# Substitutions in a minibinder against a colicin D domain-containing protein

The target is a colicin D domain-containing protein from Pseudomonadota, and the sequence studied may represent a single domain of it.

Target sequence: MPAGYREGNSVGAAFNERGGLPEGYRRVINTKTGNTEVLAADGKLYLETSNGLTPKAGGNLAGLVDAEKNIAGAKSNGFAEALTGVTQKQLDKKFKHASDFGVVTTKKNSETLAQYESAIKTHMASTSTIQQGTYGFVKDSKVFFNSATNNAVVLDATGNFVTGFKLSPGTQQFENFIKNGVLR

Starting minibinder, 65 residues: SMEELRALKKEFRDYMKEFREAIREARENGDEEKLDMEKEHAEDFKDDMRTKYKRLMKKMREENQ

Structure prediction before any mutation:
């Protein structure tokens, strides 16, 4: 990690419309500016724009030659089919996270639980959502992360909803997820 | 099998000890966010262990037929 930088959101979604980063590239945070930048495997830094990666300090994009080959794009309906079950009991249990997904209410009832379920399904169907890693407390779980929202949804091995919440950049949980692919 | 059941029970005890220690530390430090997070992690772990236990008990009953 270069001096003055810390780990950022490095999972596959980008700020722009072109999807995630090439293999070996990761997002880092410039601690002086608070801005997200992209660190290539060779140590060069890039700025991420709507038009792509722009070299910082006179670099070039030579390390992006296989970008399209290394980025697994979601289907047009995202990972909607990976979600095979959502129980009302589990929604109720995890409702404290519903505001992370845009369900702006503290009132828990059948209507707001349905809104939370709909928000989970919307997250899974988003073309910006990628599958990365596991949840360390549920065996063979799958994590579906969206870098536009920093929300993660966790499914068990059979596709049942376990939990969902927003990851906070700069936390140990976020660093473990970005570095090791383990959400814990 | 009984070996699998013993391993599952040991896993449960070991993780629950770690959760109790993490919760104690978070309380002592006044870190309410970490406290809430560790409690939630423990609940998710317990739910997963219950599922594994039920599945194992069904498998063992079927093996005895």
């Amino acid at each position: 990690m270069p001096a003055g930088y810390r780990e950022g959101n490095s999972v596959g979604a980008a700020f722009n419309e072109r999807g995630g980063l090439p293999e070996g590239y990761r997002r880092v945070i410039n601690t002086k500016t608070g801005n997200t930048e992209v660190l290539a495997a060779d140590g060069k830094l890039y700025l991420e724009t709507s038009n792509g990666l722009t070299p910082k300090a006179g670099g070039n994009l030579a390390g992006l030659v296989d970008a399209e080959k290394n980025i697994a794009g979601a289907k047009s309906n995202g990972f909607a089919e990976a979600l095979t079950g959502v129980t009302q009991k589990q929604l109720d249990k995890k409702f404290k996270h519903a505001s992370d997904f845009g369900v702006v209410t503290t009132k828990k009832n059948s209507e707001t639980l349905a809104q939370y379920e709909s928000a989970i399904k919307t997250h899974m169907a988003s073309t910006s959502t990628i599958q990365q890693g596991t949840y360390g407390f549920v065996k063979d779980s799958k994590v579906f992360f969206n870098s536009a929202t920093n929300n993660a949804v966790v499914l068990d091995a059979t596709g049942n909803f376990v939990t969902g919440f927003k990851l906070s950049p700069g936390t140990q949980q976020f660093e473990n997820f970005i570095k090791n692919g383990v959400l814990r | 099998s009984m070996e699998e059941l013993r391993a599952l029970k040991k896993e449960f005890r070991d993780y629950m000890k770690e959760f109790r220690e993490a919760i104690r530390e978070a309380r002592e430090n006044g870190d309410e966010e970490k406290l809430d997070m560790e409690k939630e992690h423990a609940e998710d772990f317990k739910d997963d262990m219950r599922t594994k236990y039920k599945r194992l008990m069904k498998k063992m009953r079927e093996e005895n037929q």

The target site comprises a basic helical patch (K93, K94, K96 and H97), the strand residues Y135 and T163, and a loop running from G136 to K139, together with Q173 and R184. The binder meets this surface mainly through its second helix, with a smaller contribution from the first. All structures and effects on binding described here are computed rather than measured. Each candidate carries one substitution and is compared with the current lead, the best design up to that point.

## Y15M

Applied to the starting design, Y15M is predicted to favor binding. Y15, in the binder's first helix, has no consistent contact with the target, whereas methionine rests against target F137. Binder H41 meanwhile loses contact with target R184. A flexible, nonpolar side chain may fit against the F137 ring more readily than tyrosine does. This candidate becomes the current lead.

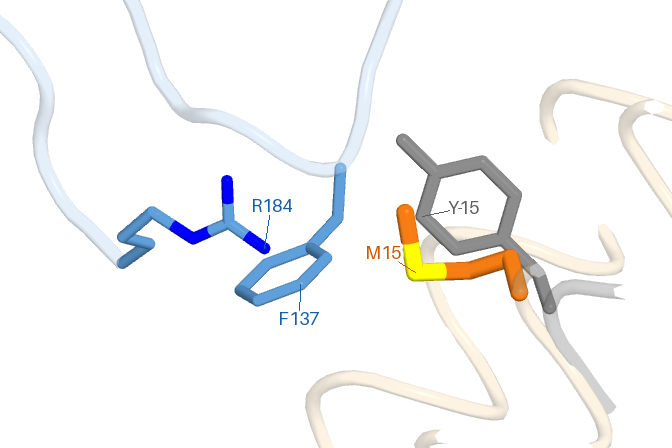
Y15M, with the old side chain in gray, the new one in orange, and target F137 and R184 in blue. Throughout, dashed lines are the polar contacts of just the one model drawn; some don't hold up in repeat predictions, and the text doesn't count them.

## D44W

With D44W, the binder is expected to hold the target far less firmly. D44, in the second helix, forms a salt bridge with target K94 and lies against target Y135, to which it is hydrogen-bonded. The tryptophan variant cannot be placed reliably on the target, plausibly because a bulky, neutral ring cannot reproduce these polar interactions.

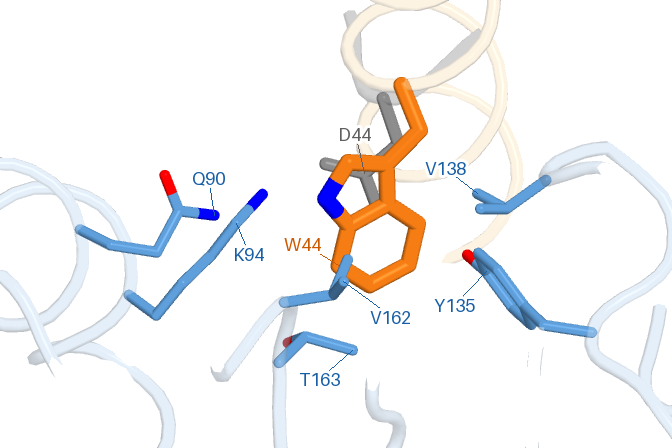
D44W among target Q90, K94, Y135, V138, V162 and T163.

## E40Y

If E40Y is introduced, binding is predicted to weaken sharply. E40, also in the second helix, makes salt bridges with target K94 and K96 and hydrogen bonds with target H97 and T163. Tyrosine yields no dependable model of the complex, which suggests that this basic patch needs an acidic partner.

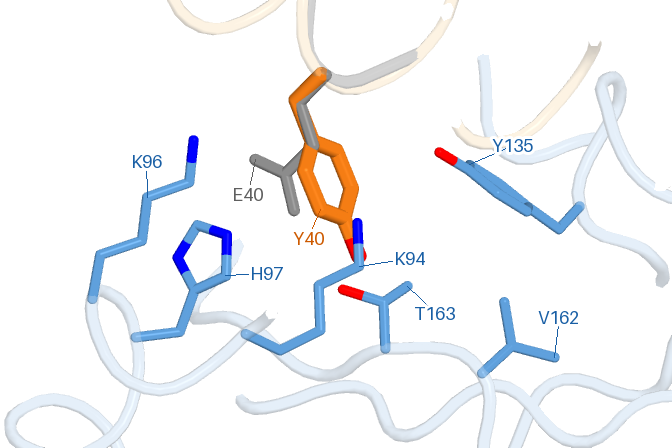
E40Y superimposed on the earlier design's pose, with target K94, K96, H97 and T163.

## E43Q

If E43Q were made, modelled binding would probably be compromised. Neither glutamate nor glutamine at this second-helix position touches the target consistently, so direct contacts do not explain the result. One possibility is that removing a negative charge reduces longer-range attraction to the target's lysines.

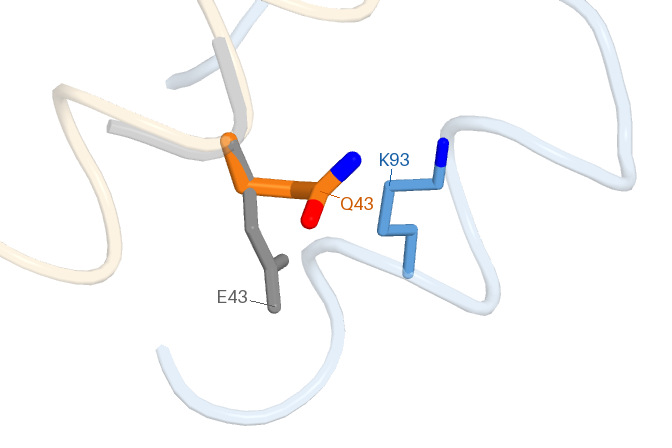
E43Q shown with target K93.

## F45N

For F45N, the prediction in brief is worse binding. F45, in the second helix, lies against target F137. Asparagine keeps that contact and adds a hydrogen bond to the F137 backbone, but binder E40 loses its bond to target T163, and binder K52 parts from target K139. The new hydrogen bond apparently does not compensate for the lost aromatic surface.

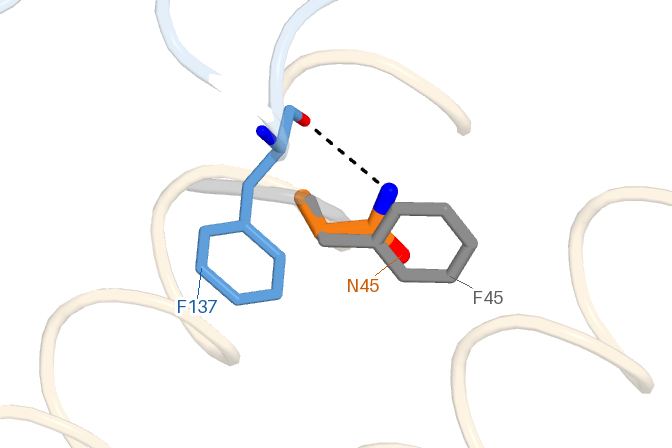
F45N beside target F137.

## E40L

E40L makes predicted binding much weaker. Leucine is close to glutamate in size but cannot form its salt bridges to target K94 and K96 or its hydrogen bonds to H97 and T163, and no reliable bound arrangement emerges. Together with E40Y, this points to loss of the carboxylate, more than added bulk, as the likely cause.

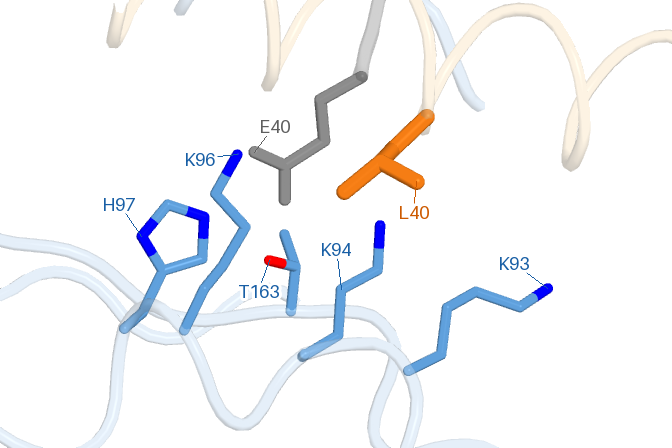
E40L with target K93, K94, K96, H97 and T163.

## D47W

Applied to the current lead, D47W is computed to disfavor binding. D47, in the second helix, forms a salt bridge with target K93. Tryptophan touches target V162 instead, and the hydrogen bond from binder E40 to target T163 disappears. The nonpolar contact seems to be worth less than the charge pair it replaces.

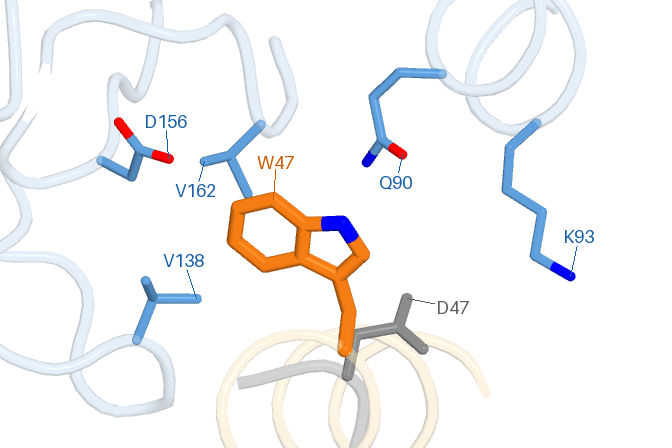
D47W with target Q90, K93, V138, D156 and V162.

## K52W

With K52W, the modelled binder holds the target far less firmly. K52, further along the second helix, lies alongside target K139. The position of the tryptophan variant is too uncertain for contacts to be assigned, but a rigid ring may be a poor replacement for a flexible, charged side chain here.

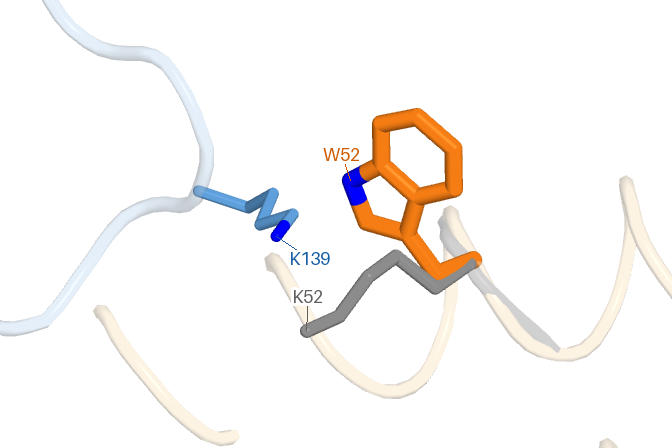
K52W overlaid on the earlier design's pose, beside target K139.

## K52R

If K52R is introduced, binding is expected to improve. Arginine preserves the contact with target K139, although it brings like charges close together. Binder H41 regains its contact with target R184, while binder E40 loses its hydrogen bond to target T163. These mixed changes do not clearly explain the gain, though arginine's flat group and diffuse charge may fit well enough to offset the repulsion. K52R joins Y15M in the current lead.

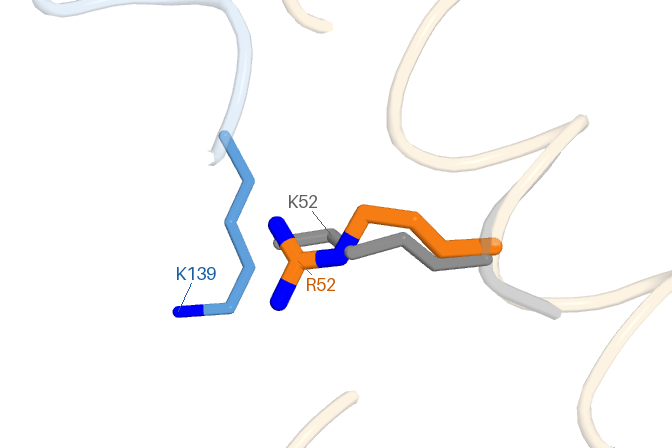
K52R beside target K139.

## R52M

If R52M were made, predicted binding would probably be severely compromised. Whereas arginine sits against target K139, methionine leaves the complex without a trustworthy model. Since methionine is also long and flexible, shape alone seems insufficient. Charge or polarity may matter, although the neighboring lysine offers no obvious reason to prefer a positive residue.

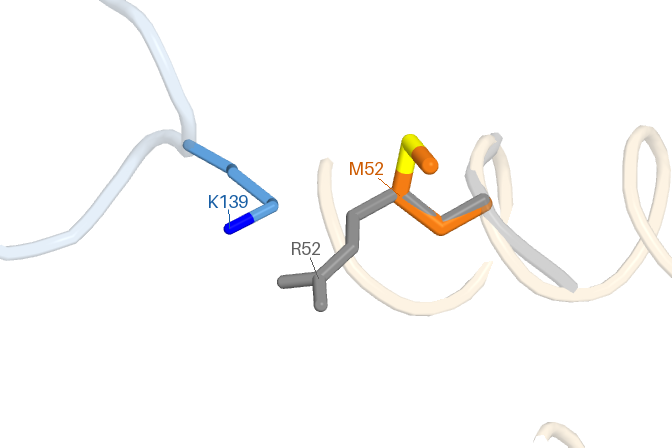
R52M placed on the earlier design's pose, with target K139.

## D44M

In short, D44M is predicted to give much worse binding. The salt bridge to target K94 and the hydrogen bond to target Y135 are no longer possible, and the binder finds no well-defined placement. Methionine is slimmer than tryptophan, so the missing carboxylate is the likelier explanation for both results.

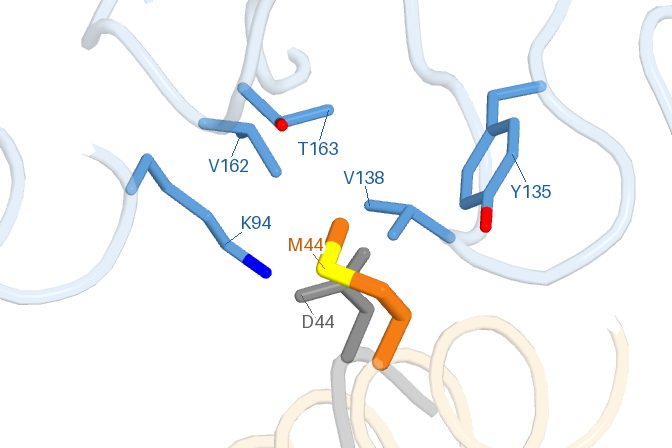
D44M among target K94, Y135, V138, V162 and T163.

## D48W

D48W makes computed binding much weaker. D48, in the second helix, touches target V138 and hydrogen-bonds to the backbone of target K139. Tryptophan contacts both residues but loses the hydrogen bond, and binder R52 no longer reaches K139. The large ring probably disturbs a close polar fit against the loop.

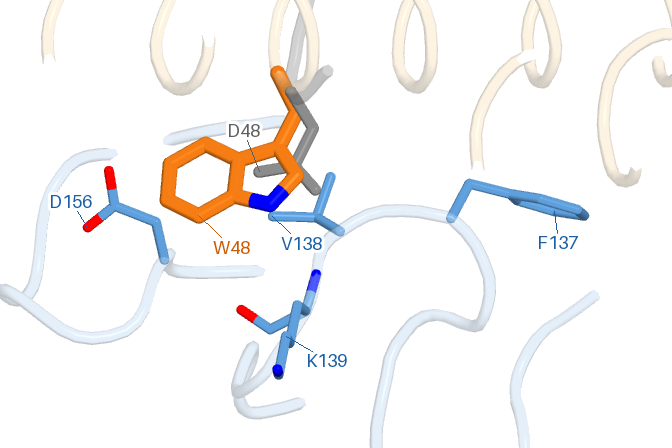
D48W with target F137, V138, K139 and D156.

## F19L

Applied to the current lead, F19L is predicted to favor binding. Both phenylalanine and leucine at this first-helix position contact target F137, and with leucine the hydrogen bond between binder E40 and target T163 returns. The smaller nonpolar side chain may let the binder settle better around F137. F19L is carried forward with Y15M and K52R.

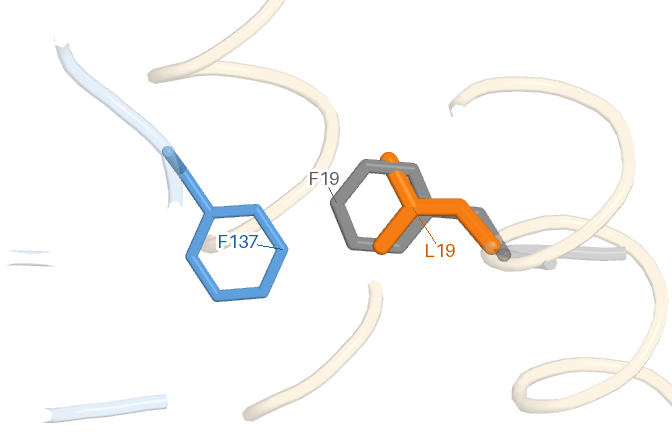
F19L beside target F137.

## F45R

With F45R, the binder is expected to hold the target far less firmly. Arginine still touches target F137, and the like charges of binder R52 and target K139 move apart, so the contacts alone do not account for the loss. As with F45N, the likely cost is a polar group where F137 previously met a hydrophobic ring.

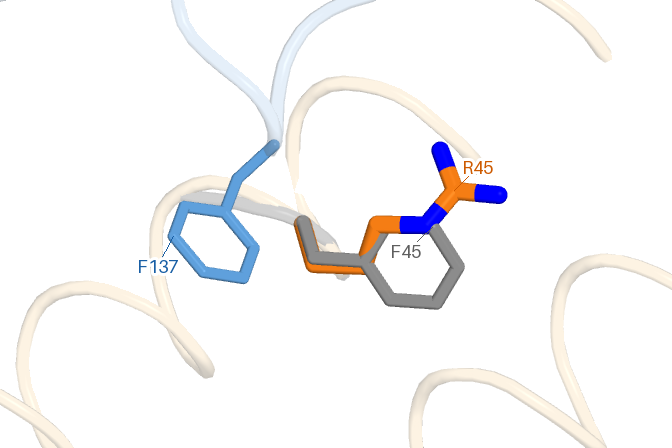
F45R beside target F137.

## D48Y

If D48Y is introduced, binding is predicted to weaken. Tyrosine lies against target V138 and K139 but lacks the aspartate's hydrogen bond to the K139 backbone. Binder R52 also separates from K139, and binder E40 loses its bond to target T163. The resemblance to D48W suggests that aromatic contact with this loop cannot replace a short hydrogen-bond acceptor.

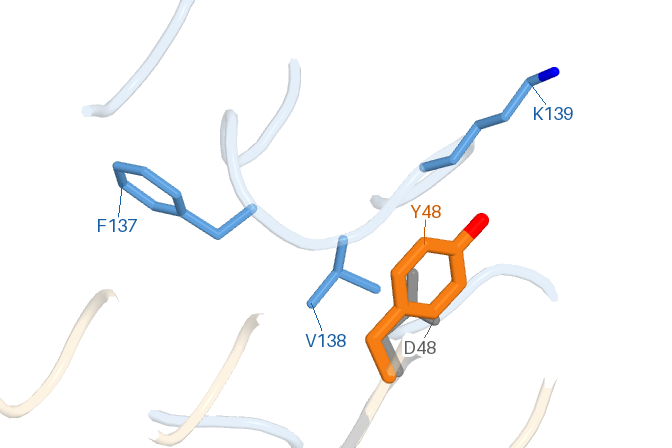
D48Y with target F137, V138 and K139.

## D44M in the presence of F19L

If D44M were made in the current lead, which now includes F19L, modelled binding would again probably be severely compromised. This time methionine can be placed, touching target K94, Y135, V162 and T163, but without the aspartate's salt bridge or hydrogen bond. Binder H41 gains a hydrogen bond to the backbone of target R184, while binder E40 loses its close packing with target K96 and its bond to T163. Broader contact appears not to make up for the carboxylate, and D44 is retained.

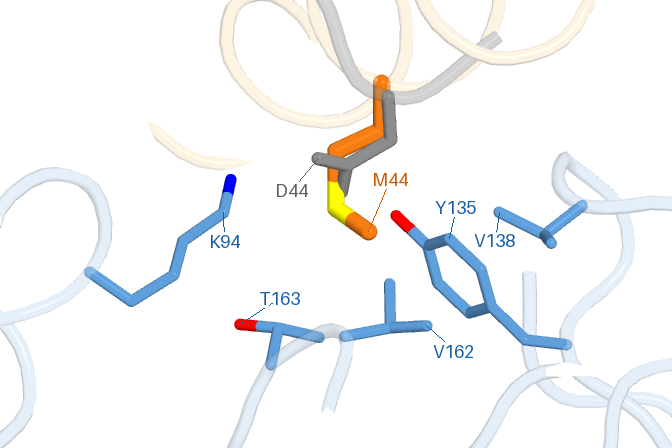
D44M with target K94, Y135, V138, V162 and T163.

## The combination of Y15M, F19L and K52R

The best design overall carries Y15M, F19L and K52R. It is predicted to bind far better than the starting design, and its interface is modelled with confidence.

Final sequence: SMEELRALKKEFRDMMKELREAIREARENGDEEKLDMEKEHAEDFKDDMRTRYKRLMKKMREENQ

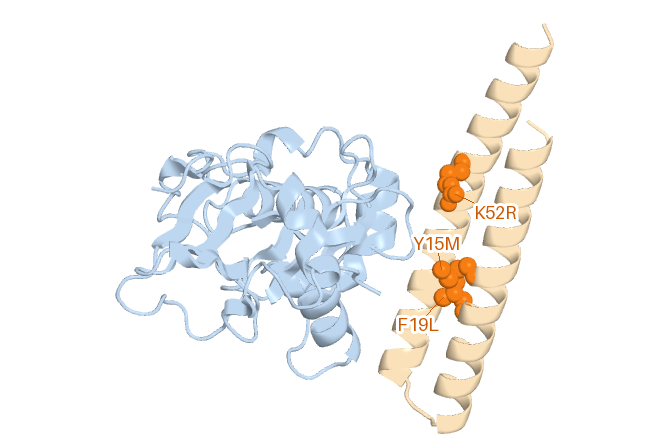
The final complex, with the target in pale blue, the binder in pale orange, and the side chains that differ from the start as orange spheres.

The predictions favor a binder that presents acidic side chains to the target's lysines. Binder E40 pairs with target K94 and K96, and binder D44 with target K94 and Y135; every replacement tried at either position carries a large predicted cost. Binder D47, opposite target K93, contributes more moderately, as does E43 despite its lack of a consistent contact.

Around target F137, the predictions favor nonpolar binder side chains: methionine at 15, leucine at 19 and phenylalanine at 45. Further along the target loop, they favor aspartate at 48 to bond with the K139 backbone, and a long basic residue at 52, with arginine ahead of lysine. In the final model, binder H41 also touches target Y135, F137 and R184, and binder E18 forms a salt bridge with R184, although neither position is varied here.

The changes to avoid, on this computed evidence, are trading the interface carboxylates for hydrophobic or aromatic groups, neutralizing E43, placing a polar or charged residue at 45, and making position 52 hydrophobic.